# Nanobody replacements against acyl carrier protein

The target was acyl carrier protein from Pseudomonadota: METLNSVKAILGTTLHLGDRIESLTPDSQLLGAIPELDSMAVVSLITSLEEHYGFAIDDDEISADTFATLGSLVDFVDRKLAS

The starting nanobody, numbered sequentially along its chain, was: QVQLVETGGGLVQPGGSLRLSCTASGFPIRNYDMRWVRQAPGKGLEWLSGIMRLIGYPTYADSVKGRFTISRDNAKNTLYLQMNSLQPDDTAVYFCAAERIVRGRSGGPLILSEYWGQGTQVTVSS

Structure prediction before any mutation:
């Protein structure tokens, strides 16, 4: 619950989604559905997640599946926090 | 040393198809954000499609979505653009480009290097 809210806030800020972030649920698609999520945005999002949570993300830990939905991104963050 | 070379352009009739290739020398394309851009006569550059290096995800401009397909072969160091259902307004010089996006000094994204090919002419005409 708290991870979902934090990740939503970071996503909304990074992509400048404004009120659109409030309608997103764990099932909501990110890649392919949110045009703001481009190469620069992915780098910015990874950086923001690392800064907020205090962990490091290596390139080989992420894929298109990581960013498929809000839920998959939250699951990734939860897995990093459990390590 | 560093070079991007586009091939596969030419003359095609409306409704036809072409496959463009972009072969890189001097760097491995797997480490770069690769993209296709075109310039129609008398117009500016129009971004068409790209592959995000970090996640391997293809993106498309609305004007070509469903008609064009980007792909890459890292072993051949080559980027492709399959173009279907071509129309006269697809007539342009098509460029391949590569960007290396890294974290800058402040932690945000920074373009470390950018390379462009010379372009290949595509003409769609009866």

All structures and outcomes described here were predicted by computation, and none was measured in an experiment.

## Trial 1

Leu54→Ile + Ser106→Asp ranked worse than the starting design, which remained the parent. In CDR2, Leu54 had rested against target Asp59, while Ser106 in CDR3 had no stable partner. The variant could not be placed reliably on the target, so its contacts could not show which replacement was responsible.

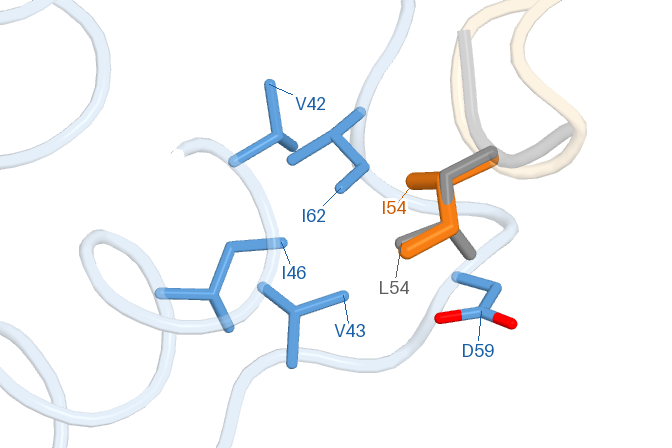
Leu54→Ile is shown near target Val42, Asp59 and Ile62, with the old side chain gray, the new one orange and target residues blue. These views use one predicted model apiece and draw its polar contacts as dashes; the text counts only contacts that most of the models share.

## Trial 2

Arg53→Gln + Ile55→Val, both in CDR2, ranked better and became the parent. Gln53 gave up the arginine's salt bridge to target Asp59. Val55 kept the packing against target Leu31, Ser63 and Phe67 and added Ala64. Nearby, binder Met52 gained contact with target Leu31, while binder Tyr57 lost a hydrogen bond to the backbone of target Gly32. The smaller valine may have let the loop settle more snugly, although neither replacement was tested alone.

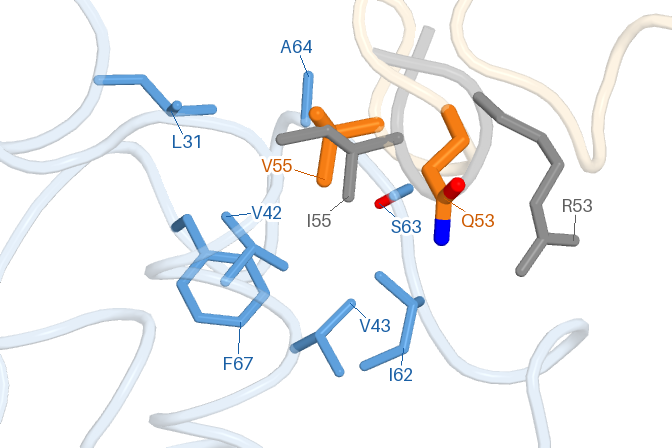
Arg53→Gln + Ile55→Val is shown with target Leu31, Ser63, Ala64 and Phe67.

## Trial 3

Arg30→His + Tyr57→Leu was predicted to impair binding and was dropped. Position 30, in CDR1, had no lasting target contact with either side chain. In CDR2, Leu57 still touched target Leu31 but exchanged Gly32 for Ala64. A flat aromatic ring may cover this target loop better than a branched side chain, though His30 could also have contributed.

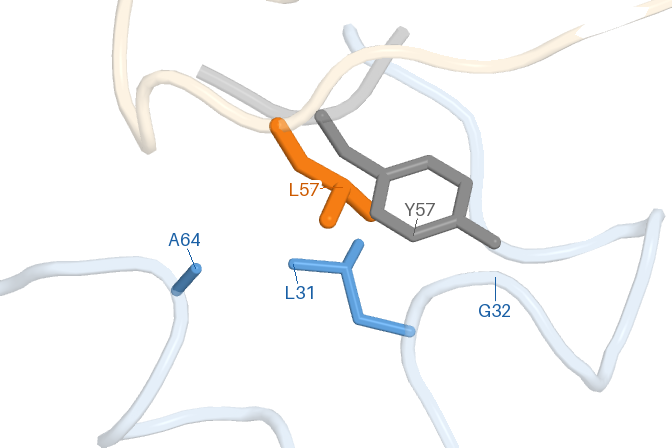
Tyr57→Leu appears beside target Leu31, Gly32 and Ala64.

## Trial 4

With Arg30→Ser + Leu54→Ile, predicted binding was stronger, and both replacements were carried forward. Ser30 made no steady contact. Position 54 shifted from target Asp59 to Val42 and Ile62, more natural company for a hydrophobic side chain, and binder Arg103 gained a salt bridge to target Asp59.

Because Ile54 had also appeared in trial 1, suspicion for that loss fell on Ser106→Asp, which added negative charge against an acidic target. The parents differed, however, so this remained an inference.

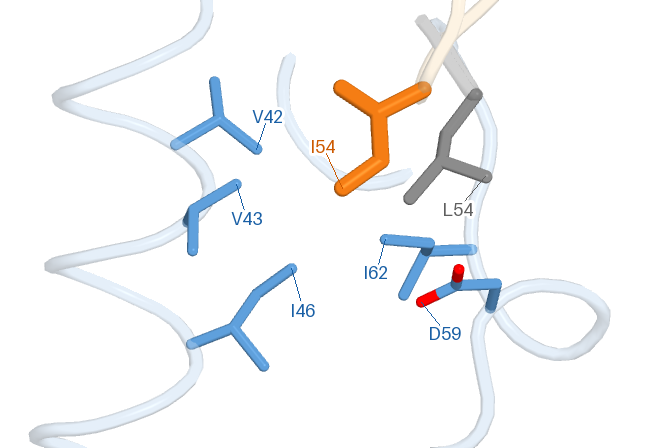
Leu54→Ile is drawn among target Val42, Val43, Ile46, Asp59 and Ile62.

## Trial 5

Met52→Asn + Pro109→Met ranked far worse than the parent. Met52 in CDR2 had lain against target Leu31 and Asp38, and Pro109 in CDR3 against the target's helical Met40, Val43 and Ser44. No dependable binding arrangement emerged. A shorter, polar residue at 52 could have removed useful packing, or losing proline could have loosened CDR3.

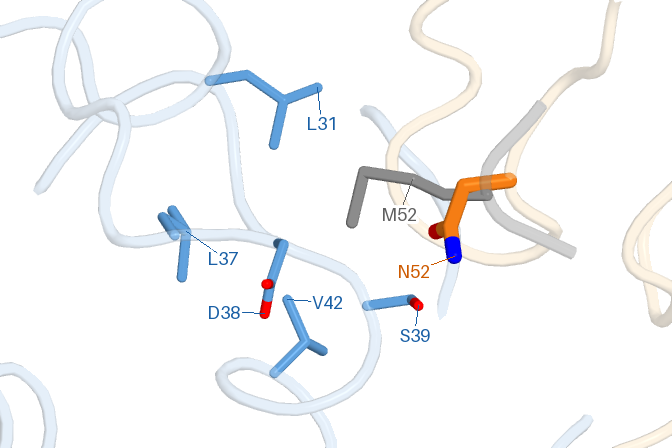
Met52→Asn is shown near target Leu31, Asp38 and Ser39.

## Trial 6

Predicted binding was much weaker with Met52→Phe + Tyr57→Met, so the parent stayed. Both original CDR2 residues had touched target Leu31, with the tyrosine also covering Gly32 and Ala64. The variant's position on the target was uncertain. Since both new side chains were hydrophobic, the result suggested that shape mattered here as well as oily character.

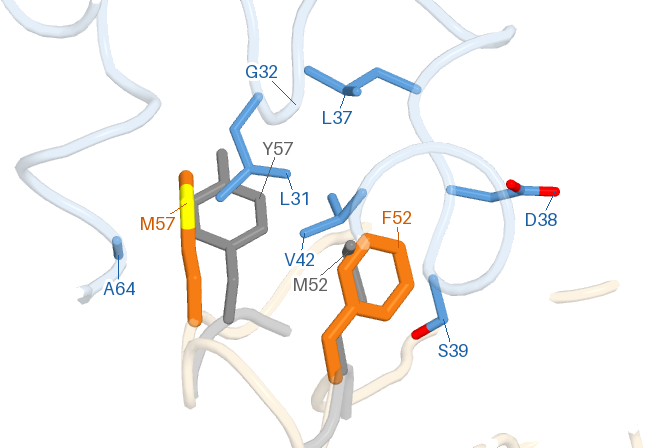
Met52→Phe + Tyr57→Met appears with target Leu31, Gly32, Asp38 and Ala64.

## Trial 7

The CDR3 pair Ile101→Phe + Pro109→Leu was predicted to be very harmful and was discarded. Ile101 and Pro109 had both leaned on target Met40, and the variant gave no trustworthy complex. Larger side chains may have crowded the target helix, but their effects could not be separated.

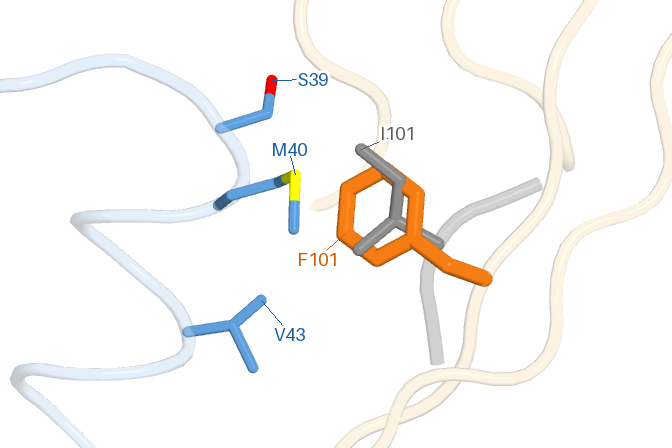
Ile101→Phe is drawn beside target Ser39, Met40 and Val43.

## Trial 8

Asp33→Leu + Val55→Ile ranked worse and was not kept. In CDR1, Leu33 still touched target Ser39 but could not supply the aspartate's hydrogen bond. Ile55 retained a backbone hydrogen bond with target Ala64 and reached Val42 and Ile62, though it stopped packing against Ala64. Meanwhile, binder Ile54 traded target Val42 for Asp59, and binder Arg103 lost its bonds to target Asp59 and the Ile57 backbone. Either lost polar bonds or crowding in CDR2 could have outweighed the new packing.

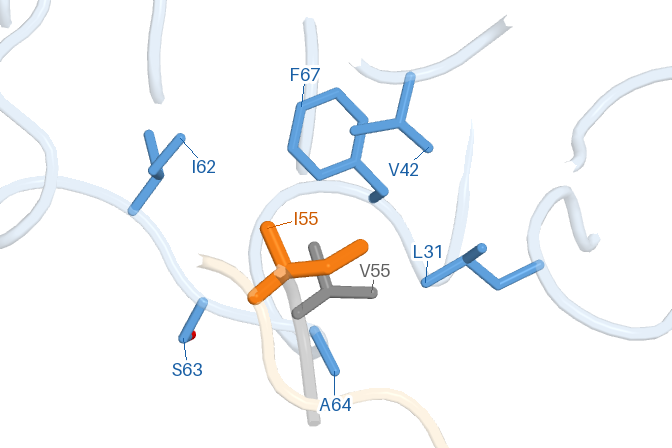
Val55→Ile is shown among target Leu31, Val42, Ile62, Ala64 and Phe67.

## Trial 9

On its own, Ile101→Val weakened predicted binding, leaving the parent in place. This CDR3 position touched target Met40 before and after, so no change of partner explained the loss. Valine is one carbon smaller and may simply have filled the space less well.

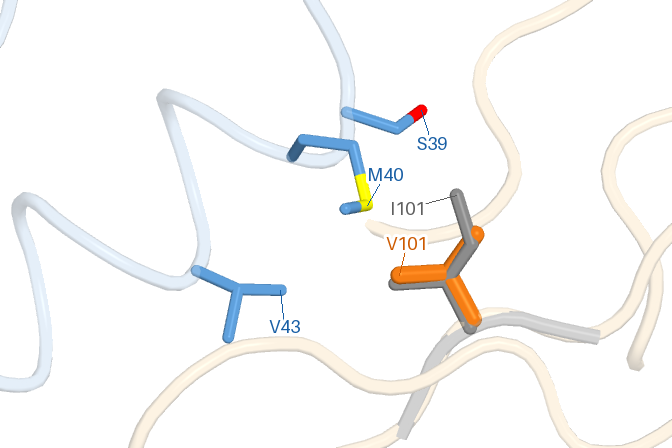
Ile101→Val appears next to target Ser39, Met40 and Val43.

## Trial 10

Asp33→Gln, in CDR1, was predicted to be harmful and was set aside. The hydrogen bond to target Ser39 survived, and binder Gln53 and Ile101 also gained contacts with that serine. However, binder Ile54 moved from target Val42 to Asp59, and binder Tyr57 lost target Ala64. The longer, neutral side chain may have kept its bond at the expense of CDR2's fit.

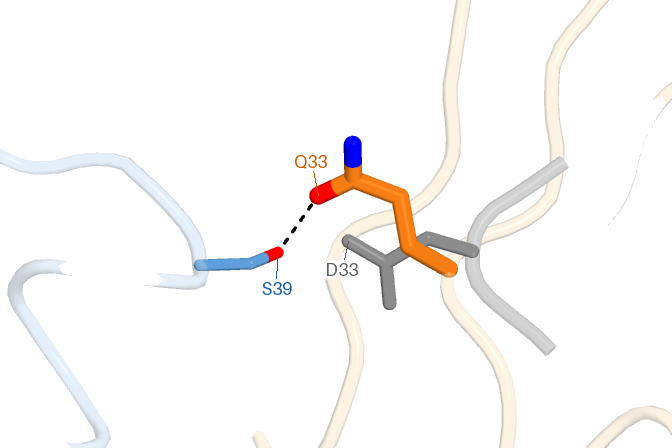
Asp33→Gln is shown with target Ser39.

## Trial 11

Val55→Ala + Tyr57→Arg ranked far below the parent. Together, the original CDR2 residues had covered target Leu31, Gly32, Ser63, Ala64 and Phe67, whereas the variant found no convincing placement. Alanine probably offered too little surface, or charged arginine was ill suited to this largely nonpolar patch.

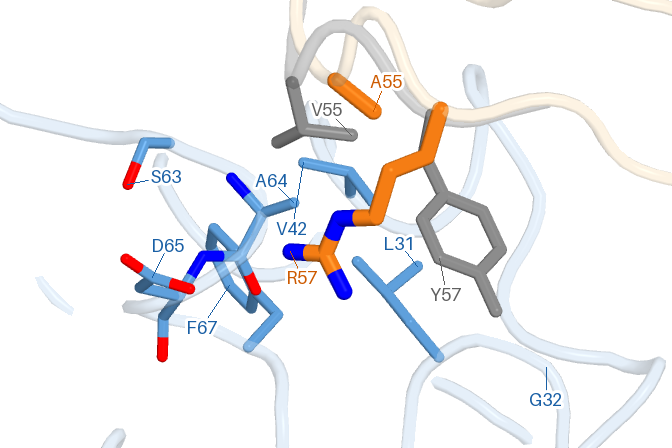
Val55→Ala + Tyr57→Arg is laid onto the parent's pose near target Leu31, Gly32, Ala64 and Phe67.

## Trial 12

Asp33→Asn + Gly107→Gln was predicted to impair binding severely and was rejected. Asp33 had hydrogen-bonded to target Ser39, and the backbone of Gly107 in CDR3 to target Thr47. The new contacts were too uncertain to read. Glycine permits backbone shapes that glutamine disfavors, which may have mattered, as might the lost charge at 33.

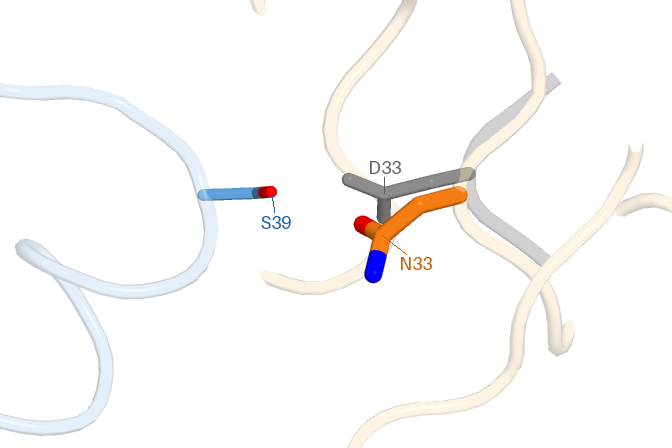
Asp33→Asn is drawn beside target Ser39.

## Trial 13

With Tyr57→Thr + Pro109→Trp, predicted binding was far weaker than the parent's. The pair altered both CDR2's contact with the target loop around Leu31 and CDR3's contact with the target helix around Val43, and no reliable complex resulted. Threonine may have been too small to replace the ring, or tryptophan too bulky for proline's place.

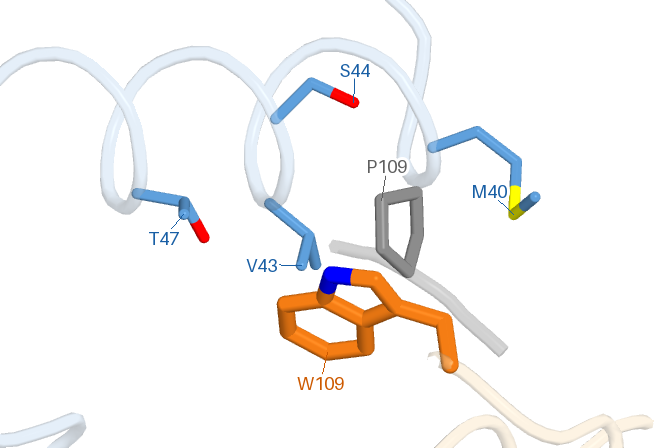
Pro109→Trp is overlaid on the parent's pose with target Met40, Val43, Ser44 and Thr47.

## Trial 14

Pro58→Leu was predicted to be helpful, and this variant became the parent. Neither residue at this CDR2 position made steady contact with the target, so direct contacts did not explain the gain. Removing proline's backbone constraint may have helped the loop position binder Tyr57 next door.

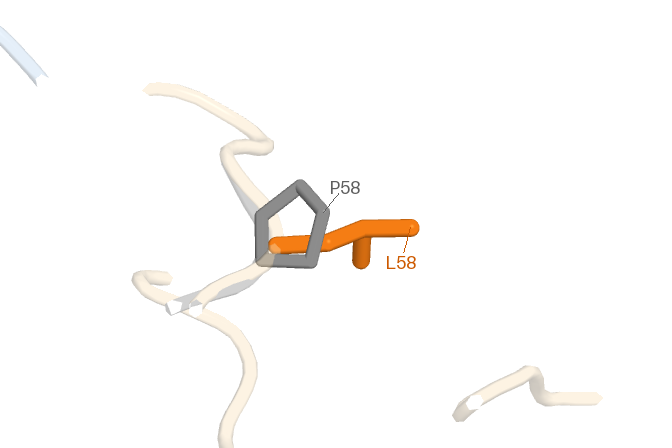
Pro58→Leu is shown with no target residue close enough to draw.

## Trial 15

Tyr57→Met + Arg103→Tyr ranked far worse and was dropped. In CDR3, Arg103 had lain along target Val43 and formed a salt bridge with Glu50, which neutral tyrosine could not reproduce. CDR2 also lost its ring beside target Leu31 and Gly32. The variant could not be positioned with confidence, and either loss might have been responsible.

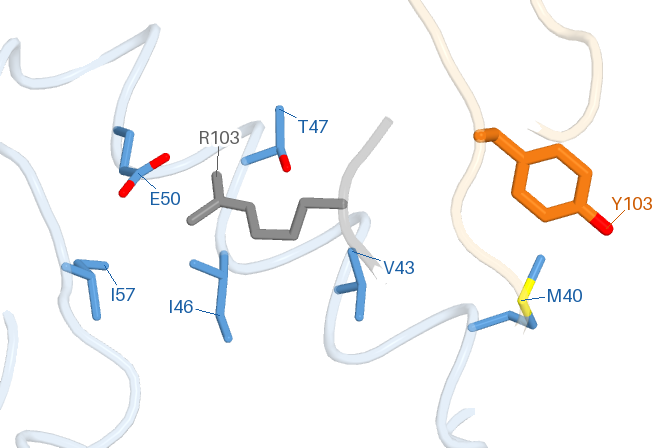
Arg103→Tyr is laid onto the parent's pose near target Val43, Thr47 and Glu50.

## Trial 16

Arg103→Leu alone made predicted binding much weaker and was not kept. Leu103 preserved the contact with target Val43 but lost the salt bridge to Glu50. Elsewhere in CDR3, Gly107 lost its hydrogen bond to target Thr47, and binder Ile111 left target Met40. A new contact between binder Ile54 and target Ile46 did not compensate. The charge pair therefore appeared to help hold the wider loop against the helix.

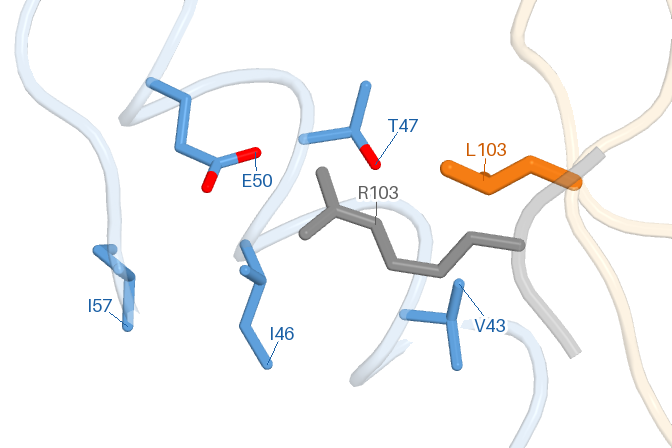
Arg103→Leu appears with target Val43, Ile46, Thr47 and Glu50.

## The resulting design

The best design came from trial 14 and carried Arg30→Ser + Arg53→Gln + Leu54→Ile + Ile55→Val + Pro58→Leu. It ranked far better than the start, and its interface was predicted with moderate confidence.

Its sequence was: QVQLVETGGGLVQPGGSLRLSCTASGFPISNYDMRWVRQAPGKGLEWLSGIMQIVGYLTYADSVKGRFTISRDNAKNTLYLQMNSLQPDDTAVYFCAAERIVRGRSGGPLILSEYWGQGTQVTVSS

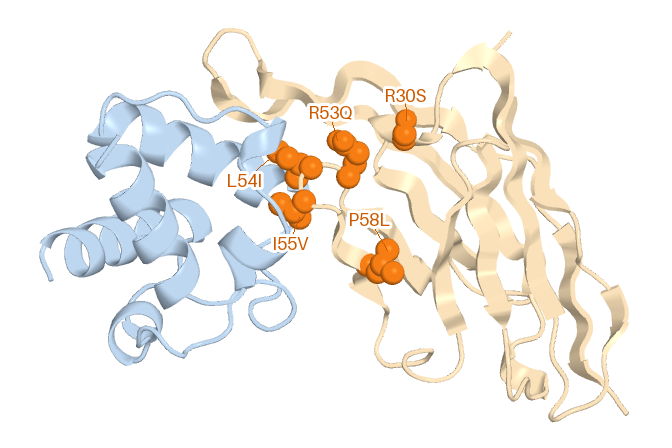
The whole final complex is shown with the target pale blue, the binder pale orange and side chains that differ from the start as orange spheres.

## What the predictions favored

In CDR2, the predictions favored closely fitted hydrophobic side chains. Ile54 met target Val42 and Ile62, while binder Val55 met target Ser63 and Phe67 and bonded to the Ala64 backbone. Binder Met52 and aromatic Tyr57 shared target Leu31. These preferences all came from paired replacements, whereas the benefit of leucine at 58 was seen in isolation.

Along the target helix, single replacements gave clearer evidence. They favored positively charged Arg103 opposite target Glu50, isoleucine over valine at 101 against target Met40, and short, acidic Asp33 bonded to target Ser39. Binder Gly107 supplied a backbone bond to target Thr47, and binder Pro109 and Ile111 added packing around target Met40.

The changes to avoid were removing the charge at 33 or 103 and trimming 101. Every pair that replaced Met52, Tyr57, Gly107 or Pro109 also ranked lower, so the predictions favored leaving those residues in place.